The binder covers a largely β-stranded face of ThiS, a bacterial sulfur carrier protein, where hydrophobic side chains and exposed backbone lie beside polar and acidic loops. The binder is an antibody Fv.

Target sequence: MRIELNDEAMQCVEGVSAAQLLAQLKLDRPGTALAVNQTILPRSQWPDYTLQEGDSLLLFQVIAGG

Starting design: VH: QVQLVQSGAEVKKPGASVKVSCKASGYDISEQAMNWMRQAPGQGLEWMGWIFGALGRTKYADKFQGRVTFTLDTSISTAYMELSRLRSDDTAVYYCARPLPGGTMFGYWGQGTLVTVSS VL: DVVMTQSPLSLPVTLGQPASISCRSSQSPLLSSSNRNFHWYLQKPGQSPQLLIYKASIRASGVPDRFSGSGSGTDFTLKISRVEAEDVGVYYCMQAVSSRTTFGQGTKLEIK

Binder residues carry the prefix H: (heavy chain) or L: (light chain), target residues have no prefix, and numbering is sequential along each chain. All structures and outcomes come from computational prediction, not measurement.

At the start, CDR-H1 forms backbone hydrogen bonds with Gln38 and Ile40. CDR-H2 covers the hydrophobic patch around Ile40, Leu58 and Phe60 and forms salt bridges with Asp7, while CDR-L1 lies along the loop containing Glu53.

## Step 1: H:L55F

H:L55F leaves predicted binding about the same. In CDR-H2, H:Leu55 only grazes Gln61 and Val62, whereas phenylalanine rests against Val62 and Ile63, and H:Trp50 gains contact with Gln38. The added packing brings no evident benefit, and the starting design remains the running best.

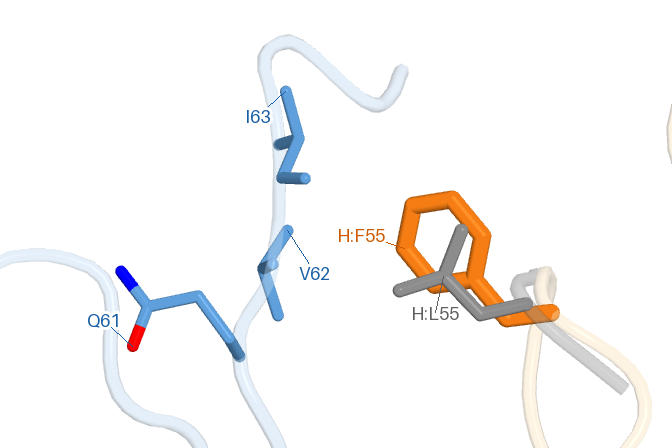
H:L55F beside Gln61, Val62 and Ile63, with the old side chain in gray, the new one in orange and target residues in blue. Each close-up shows one of several predicted models, with close polar atoms joined by dashes; a bond that most other predictions lack is treated as absent in the text.

## Step 2: H:P101L

With H:P101L, computed binding goes down sharply, so proline stays. H:Pro101 in CDR-H3 makes only marginal contact with Thr39, and the leucine variant cannot be placed reliably on the target. So slight a contact does not explain so large a loss.

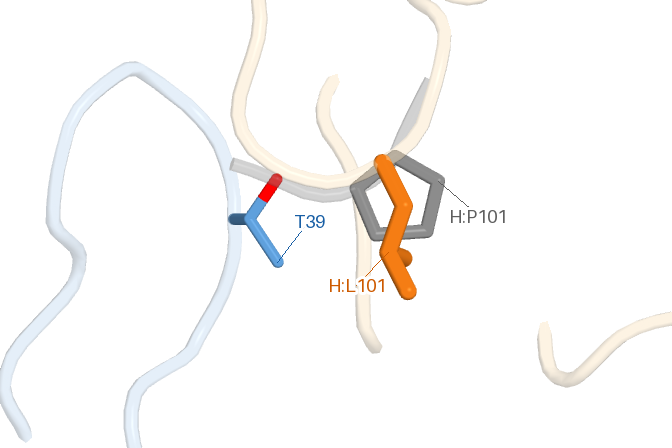
H:P101L shown with Thr39.

## Step 3: H:A33Q

H:A33Q gives a large predicted loss and is dropped. H:Ala33 in CDR-H1 lies against Gln38 and shares a backbone hydrogen bond with it; glutamine leaves the binding mode uncertain. The closely paired backbones probably allow too little room for the longer side chain.

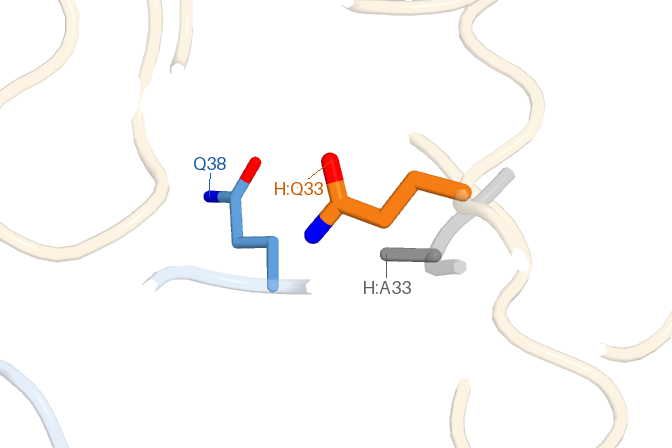
H:A33Q shown with Gln38.

## Step 4: H:R57Y

The H:R57Y variant scores level with the running best and is not adopted. H:Arg57 in CDR-H2 forms a hydrogen bond with Asn6 and a salt bridge with Asp7, whereas tyrosine lies against Leu58 and Phe60. H:Glu31 also gains packing with Ile40, and H:Phe52 loses it with Gln38 and Thr39. The polar contacts lost and the hydrophobic ones gained appear to balance.

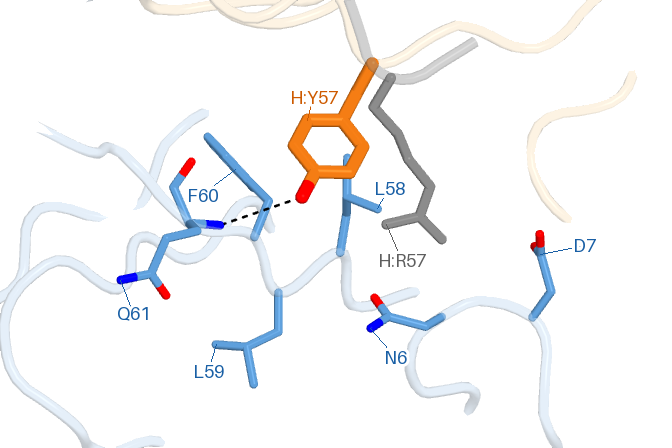
H:R57Y with Asn6, Asp7 and the stretch from Leu58 to Gln61.

## Step 5: H:F52S

H:F52S comes out far behind in the prediction and is discarded. H:Phe52 in CDR-H2 contacts Ala35, Gln38, Thr39, Ile40 and Phe60, but serine yields no dependable model of the complex. A small polar side chain presumably cannot cover this largely hydrophobic patch.

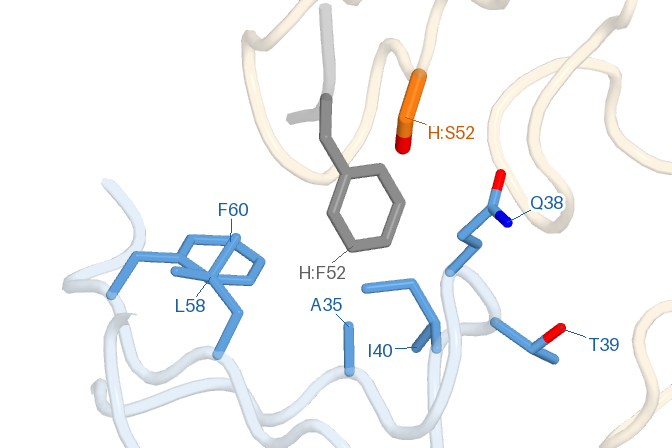
H:F52S among Ala35, Gln38, Thr39, Ile40, Leu58 and Phe60.

## Step 6: H:K59N

The H:K59N variant is expected to be a weaker binder, so lysine is retained. H:Lys59 in CDR-H2 forms a salt bridge with Asp7, while the shorter, neutral asparagine finds no lasting partner. H:Phe52 also loses contact with Thr39. Loss of the charge pair likely outweighs the new packing of H:Glu31 with Ile40 and of H:Leu55 with Ile63.

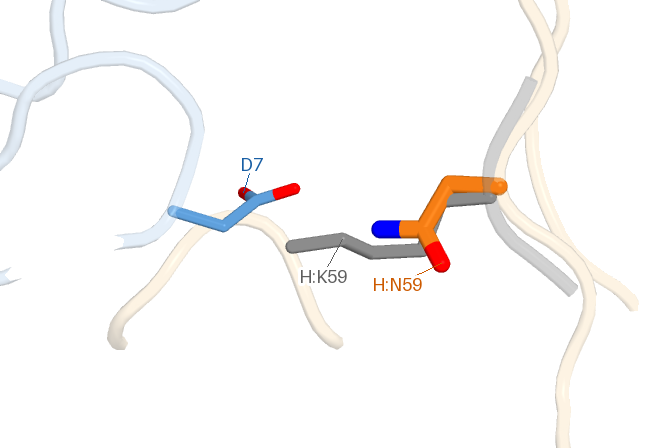
H:K59N shown with Asp7.

## Step 7: L:S32V

L:S32V brings a predicted gain and becomes the running best. L:Ser32 in CDR-L1 touches Glu53 and hydrogen-bonds to its backbone. With valine the binder shifts, and this position lies against Arg2, Glu4 and Ala9. Packing appears between H:Trp50 and Gln38, H:Thr104 and Asn37, and L:Ser34 and Glu53. Meanwhile H:Phe52 leaves Phe60, L:Leu31 leaves Gly54, and H:Arg57 loses its hydrogen bond to Asn6.

Valine plausibly suits Ala9 and the aliphatic stems of Arg2 and Glu4, although the wider rearrangement may also contribute.

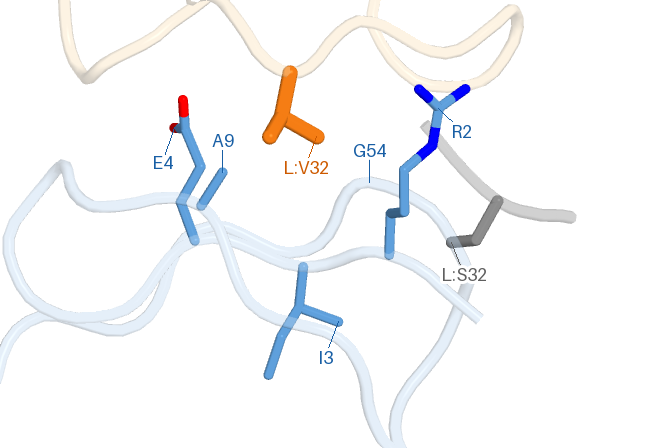
L:S32V with Arg2, Ile3, Glu4, Ala9 and Gly54, the previous binder superimposed on the new pose.

## Step 8: H:P99R

Adding H:P99R makes little difference to computed binding, and it is not kept. H:Pro99 in CDR-H3 only brushes Asn37 and Gln38. Arginine lies against Gln38 and hydrogen-bonds to it, and H:Gln32 gains a hydrogen bond to Thr39. The cost of desolvating a charged group may offset these additions.

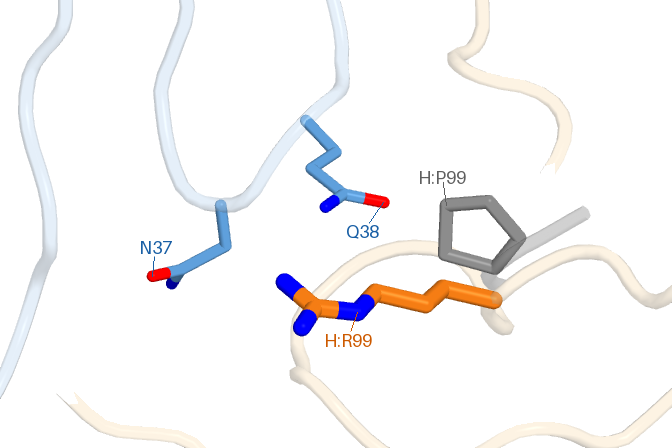
H:P99R beside Asn37 and Gln38.

## Step 9: H:W50E

H:W50E scores far below the running best and is rejected. H:Trp50 in CDR-H2 spans Gln38 and Leu58, whereas the glutamate variant has no well-defined placement. Removing the broad aromatic surface is the likely cause, and a negative charge in the loop that faces Asp7 may add to it.

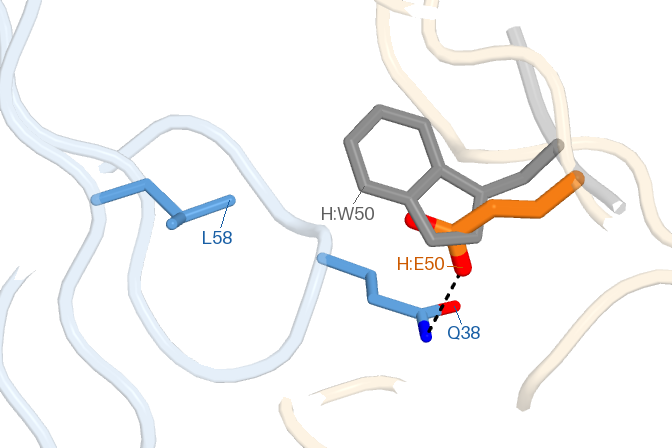
H:W50E shown with Gln38 and Leu58.

## Step 10: H:F52L

Computed binding goes up with H:F52L, which joins L:S32V in the running best. Phenylalanine contacts Ala35, Gln38, Thr39 and Ile40, while leucine concentrates on Ile40. H:Arg57 gains a hydrogen bond to the Leu59 backbone, and L:Arg36 loses its bond to the Glu53 backbone.

Together with the serine result, this suggests that the site needs hydrophobic bulk but not an aromatic ring. Leucine may simply fit more comfortably, despite its narrower reach.

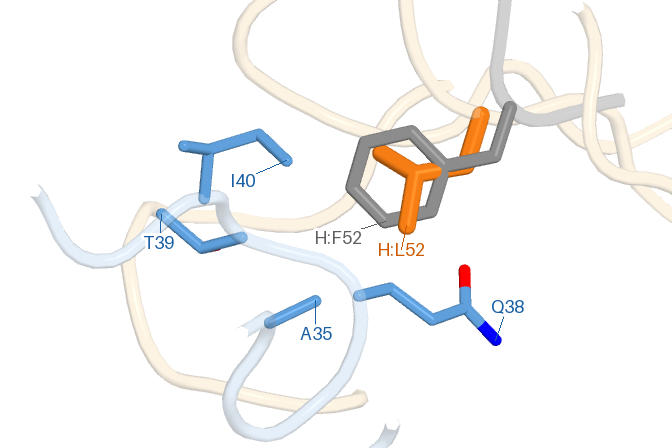
H:F52L among Ala35, Gln38, Thr39 and Ile40.

## Step 11: L:S99I

L:S99I is a predicted loss, and serine stays. In the running best, L:Ser99 of CDR-L3 hydrogen-bonds to Asp7. Isoleucine has no hydroxyl to offer and merely skims Ser56 and Leu58, while H:Arg57 loses its bond to the Leu59 backbone. As in step 6, depriving Asp7 of a polar partner appears costly.

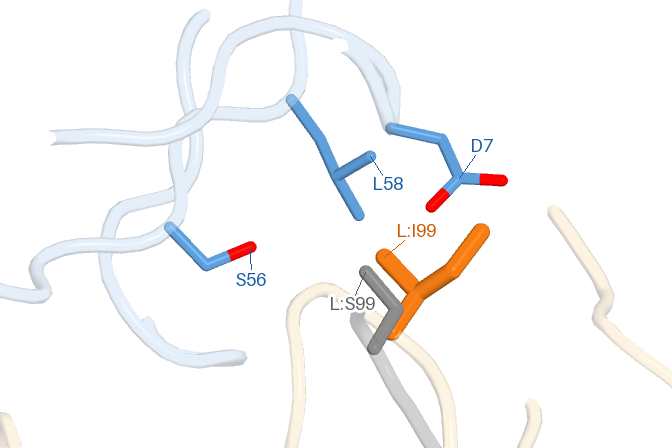
L:S99I with Asp7, Ser56 and Leu58.

## Step 12: H:L55V

The prediction hardly moves with H:L55V, which is not carried forward. H:Leu55 rests on Val62, and valine contacts both Phe60 and Val62. This end of the hydrophobic patch seems to accept either aliphatic shape.

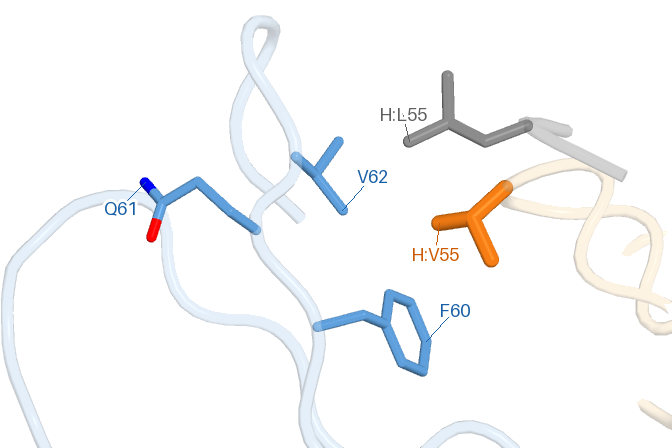
H:L55V beside Phe60, Gln61 and Val62.

## Step 13: H:P101Q

H:P101Q comes out about even in the prediction, leaving the running best unchanged. Glutamine, like proline, scarcely reaches Thr39. Proline is therefore not essential here, and the loss in step 2 may be particular to leucine or to that earlier background.

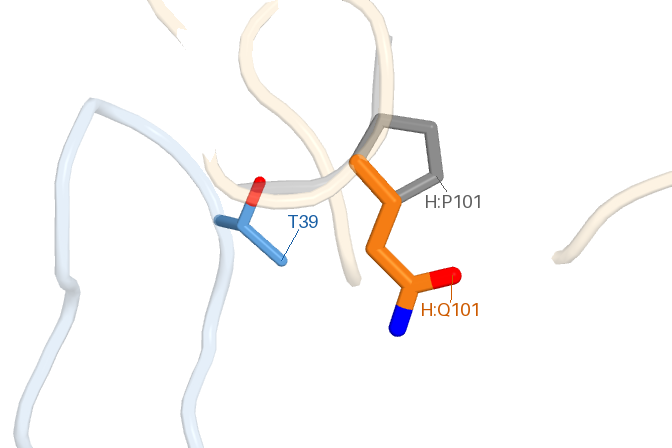
H:P101Q shown with Thr39.

## Step 14: H:G102Y

The H:G102Y variant is expected to be a stronger binder and becomes the running best. H:Gly102 in CDR-H3 uses its backbone to hydrogen-bond with Asn37 and Thr39. Tyrosine preserves these bonds, lays its ring against Thr39, Leu41 and Tyr49, and hydrogen-bonds to the Ile40 backbone. Elsewhere, L:Arg36 gains packing with Glu53, and H:Arg57 loses its bond to the Leu59 backbone.

The gain probably comes from covering surface that glycine cannot reach while leaving the existing backbone bonds intact.

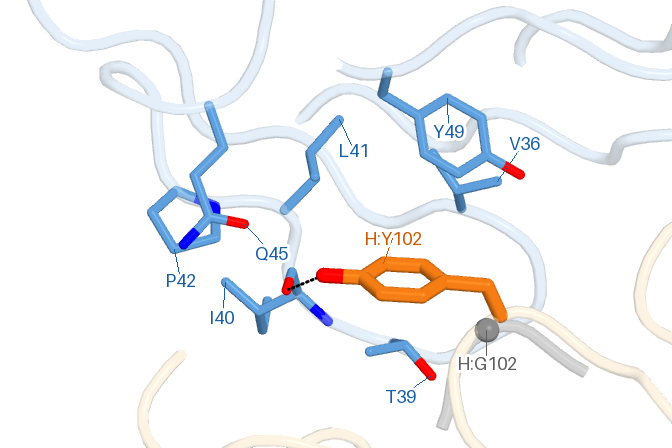
H:G102Y with nearby residues including Thr39, Ile40, Leu41 and Tyr49.

## Step 15: H:P99R

In this new background, H:P99R again yields no clear predicted change and is left out. Proline lightly touches Asn37 and Gln38, whereas arginine packs against Gln38. Hydrogen bonds appear from H:Gln32 to Thr39, from H:Arg57 to the Leu59 backbone, and from the L:Ser99 backbone to Asp7. More contacts do not necessarily mean stronger computed binding.

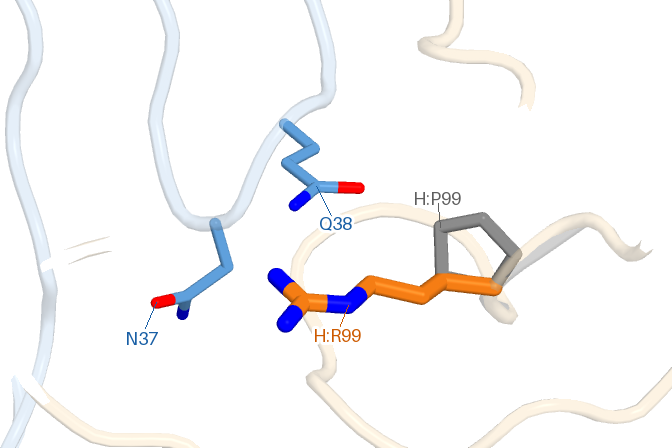
H:P99R shown with Asn37 and Gln38.

## Step 16: L:S98G

L:S98G scores on a par with the running best, which keeps its serine. L:Ser98 in CDR-L3 hydrogen-bonds to Glu4 through both backbone and side chain, and touches Asp7. Glycine retains only the backbone bond, suggesting that the side chain contributes little.

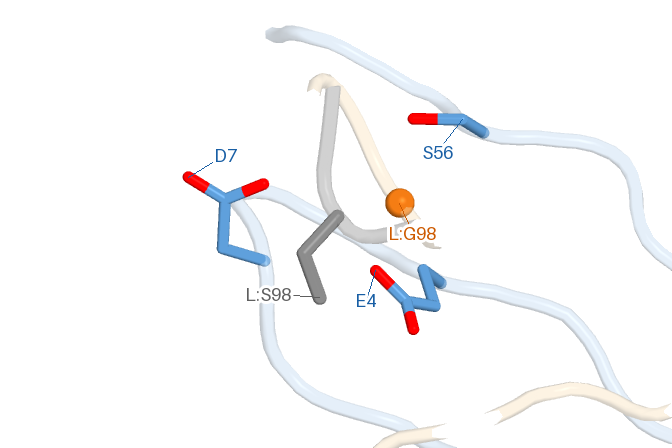
L:S98G with Glu4, Asp7 and Ser56.

## Step 17: H:L55F

Repeated on the running best, H:L55F is again neutral in the prediction and is not adopted. H:Leu55 now lies against Phe60, while phenylalanine makes no persistent contact with the target. Packing from this position appears dispensable.

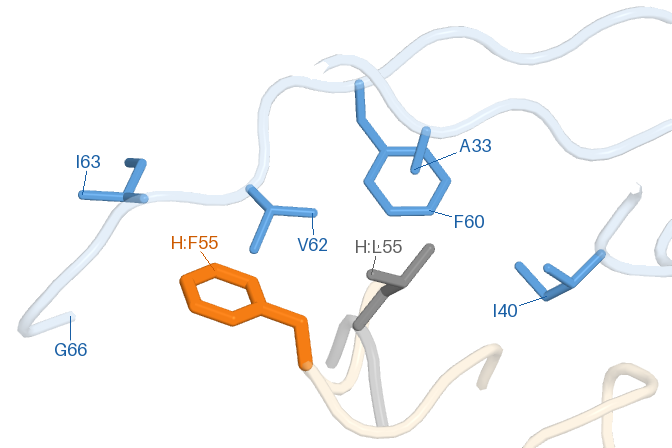
H:L55F with nearby residues including Ile40, Phe60, Val62 and Ile63.

## Final design

The overall best is the design from step 14, which carries L:S32V/H:F52L/H:G102Y. It comes out far ahead of the starting design in the prediction, and its interface is modelled with confidence.

Final sequence: VH: QVQLVQSGAEVKKPGASVKVSCKASGYDISEQAMNWMRQAPGQGLEWMGWILGALGRTKYADKFQGRVTFTLDTSISTAYMELSRLRSDDTAVYYCARPLPYGTMFGYWGQGTLVTVSS VL: DVVMTQSPLSLPVTLGQPASISCRSSQSPLLVSSNRNFHWYLQKPGQSPQLLIYKASIRASGVPDRFSGSGSGTDFTLKISRVEAEDVGVYYCMQAVSSRTTFGQGTKLEIK

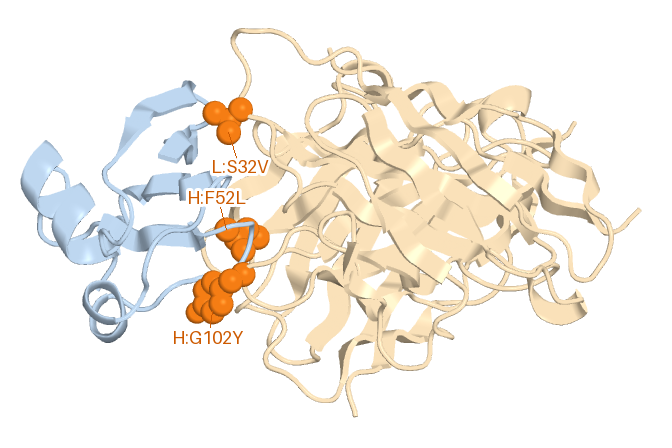
The final complex, with the target in pale blue, the binder in pale orange and the side chains that differ from the start as orange spheres.

## What this surface favors

The predictions favor a binder that holds the segment from Asn37 to Ile40 through the backbones of H:Glu31, H:Ala33 and H:Tyr102, with hydrophobic side chains around it. Tryptophan suits H:50, over Gln38 and Leu58, and leucine is preferred to phenylalanine at H:52, against Ile40. Tyrosine at H:102 extends the interface to Leu41 and Tyr49, and a compact valine at L:32 engages the target's N-terminal strands. Asp7 is best served by the positive charge of H:Lys59 and the hydroxyl of L:Ser99.

Positions H:55, H:57, H:99 and L:98 tolerate the mutations tried without predicted benefit. The predictions disfavor a long side chain such as glutamine at H:33, serine at H:52, glutamate at H:50, and loss of the polar contacts to Asp7 from H:59 or L:99. They also disfavor leucine at H:101, at least in the starting background, although glutamine is tolerated there in a later one.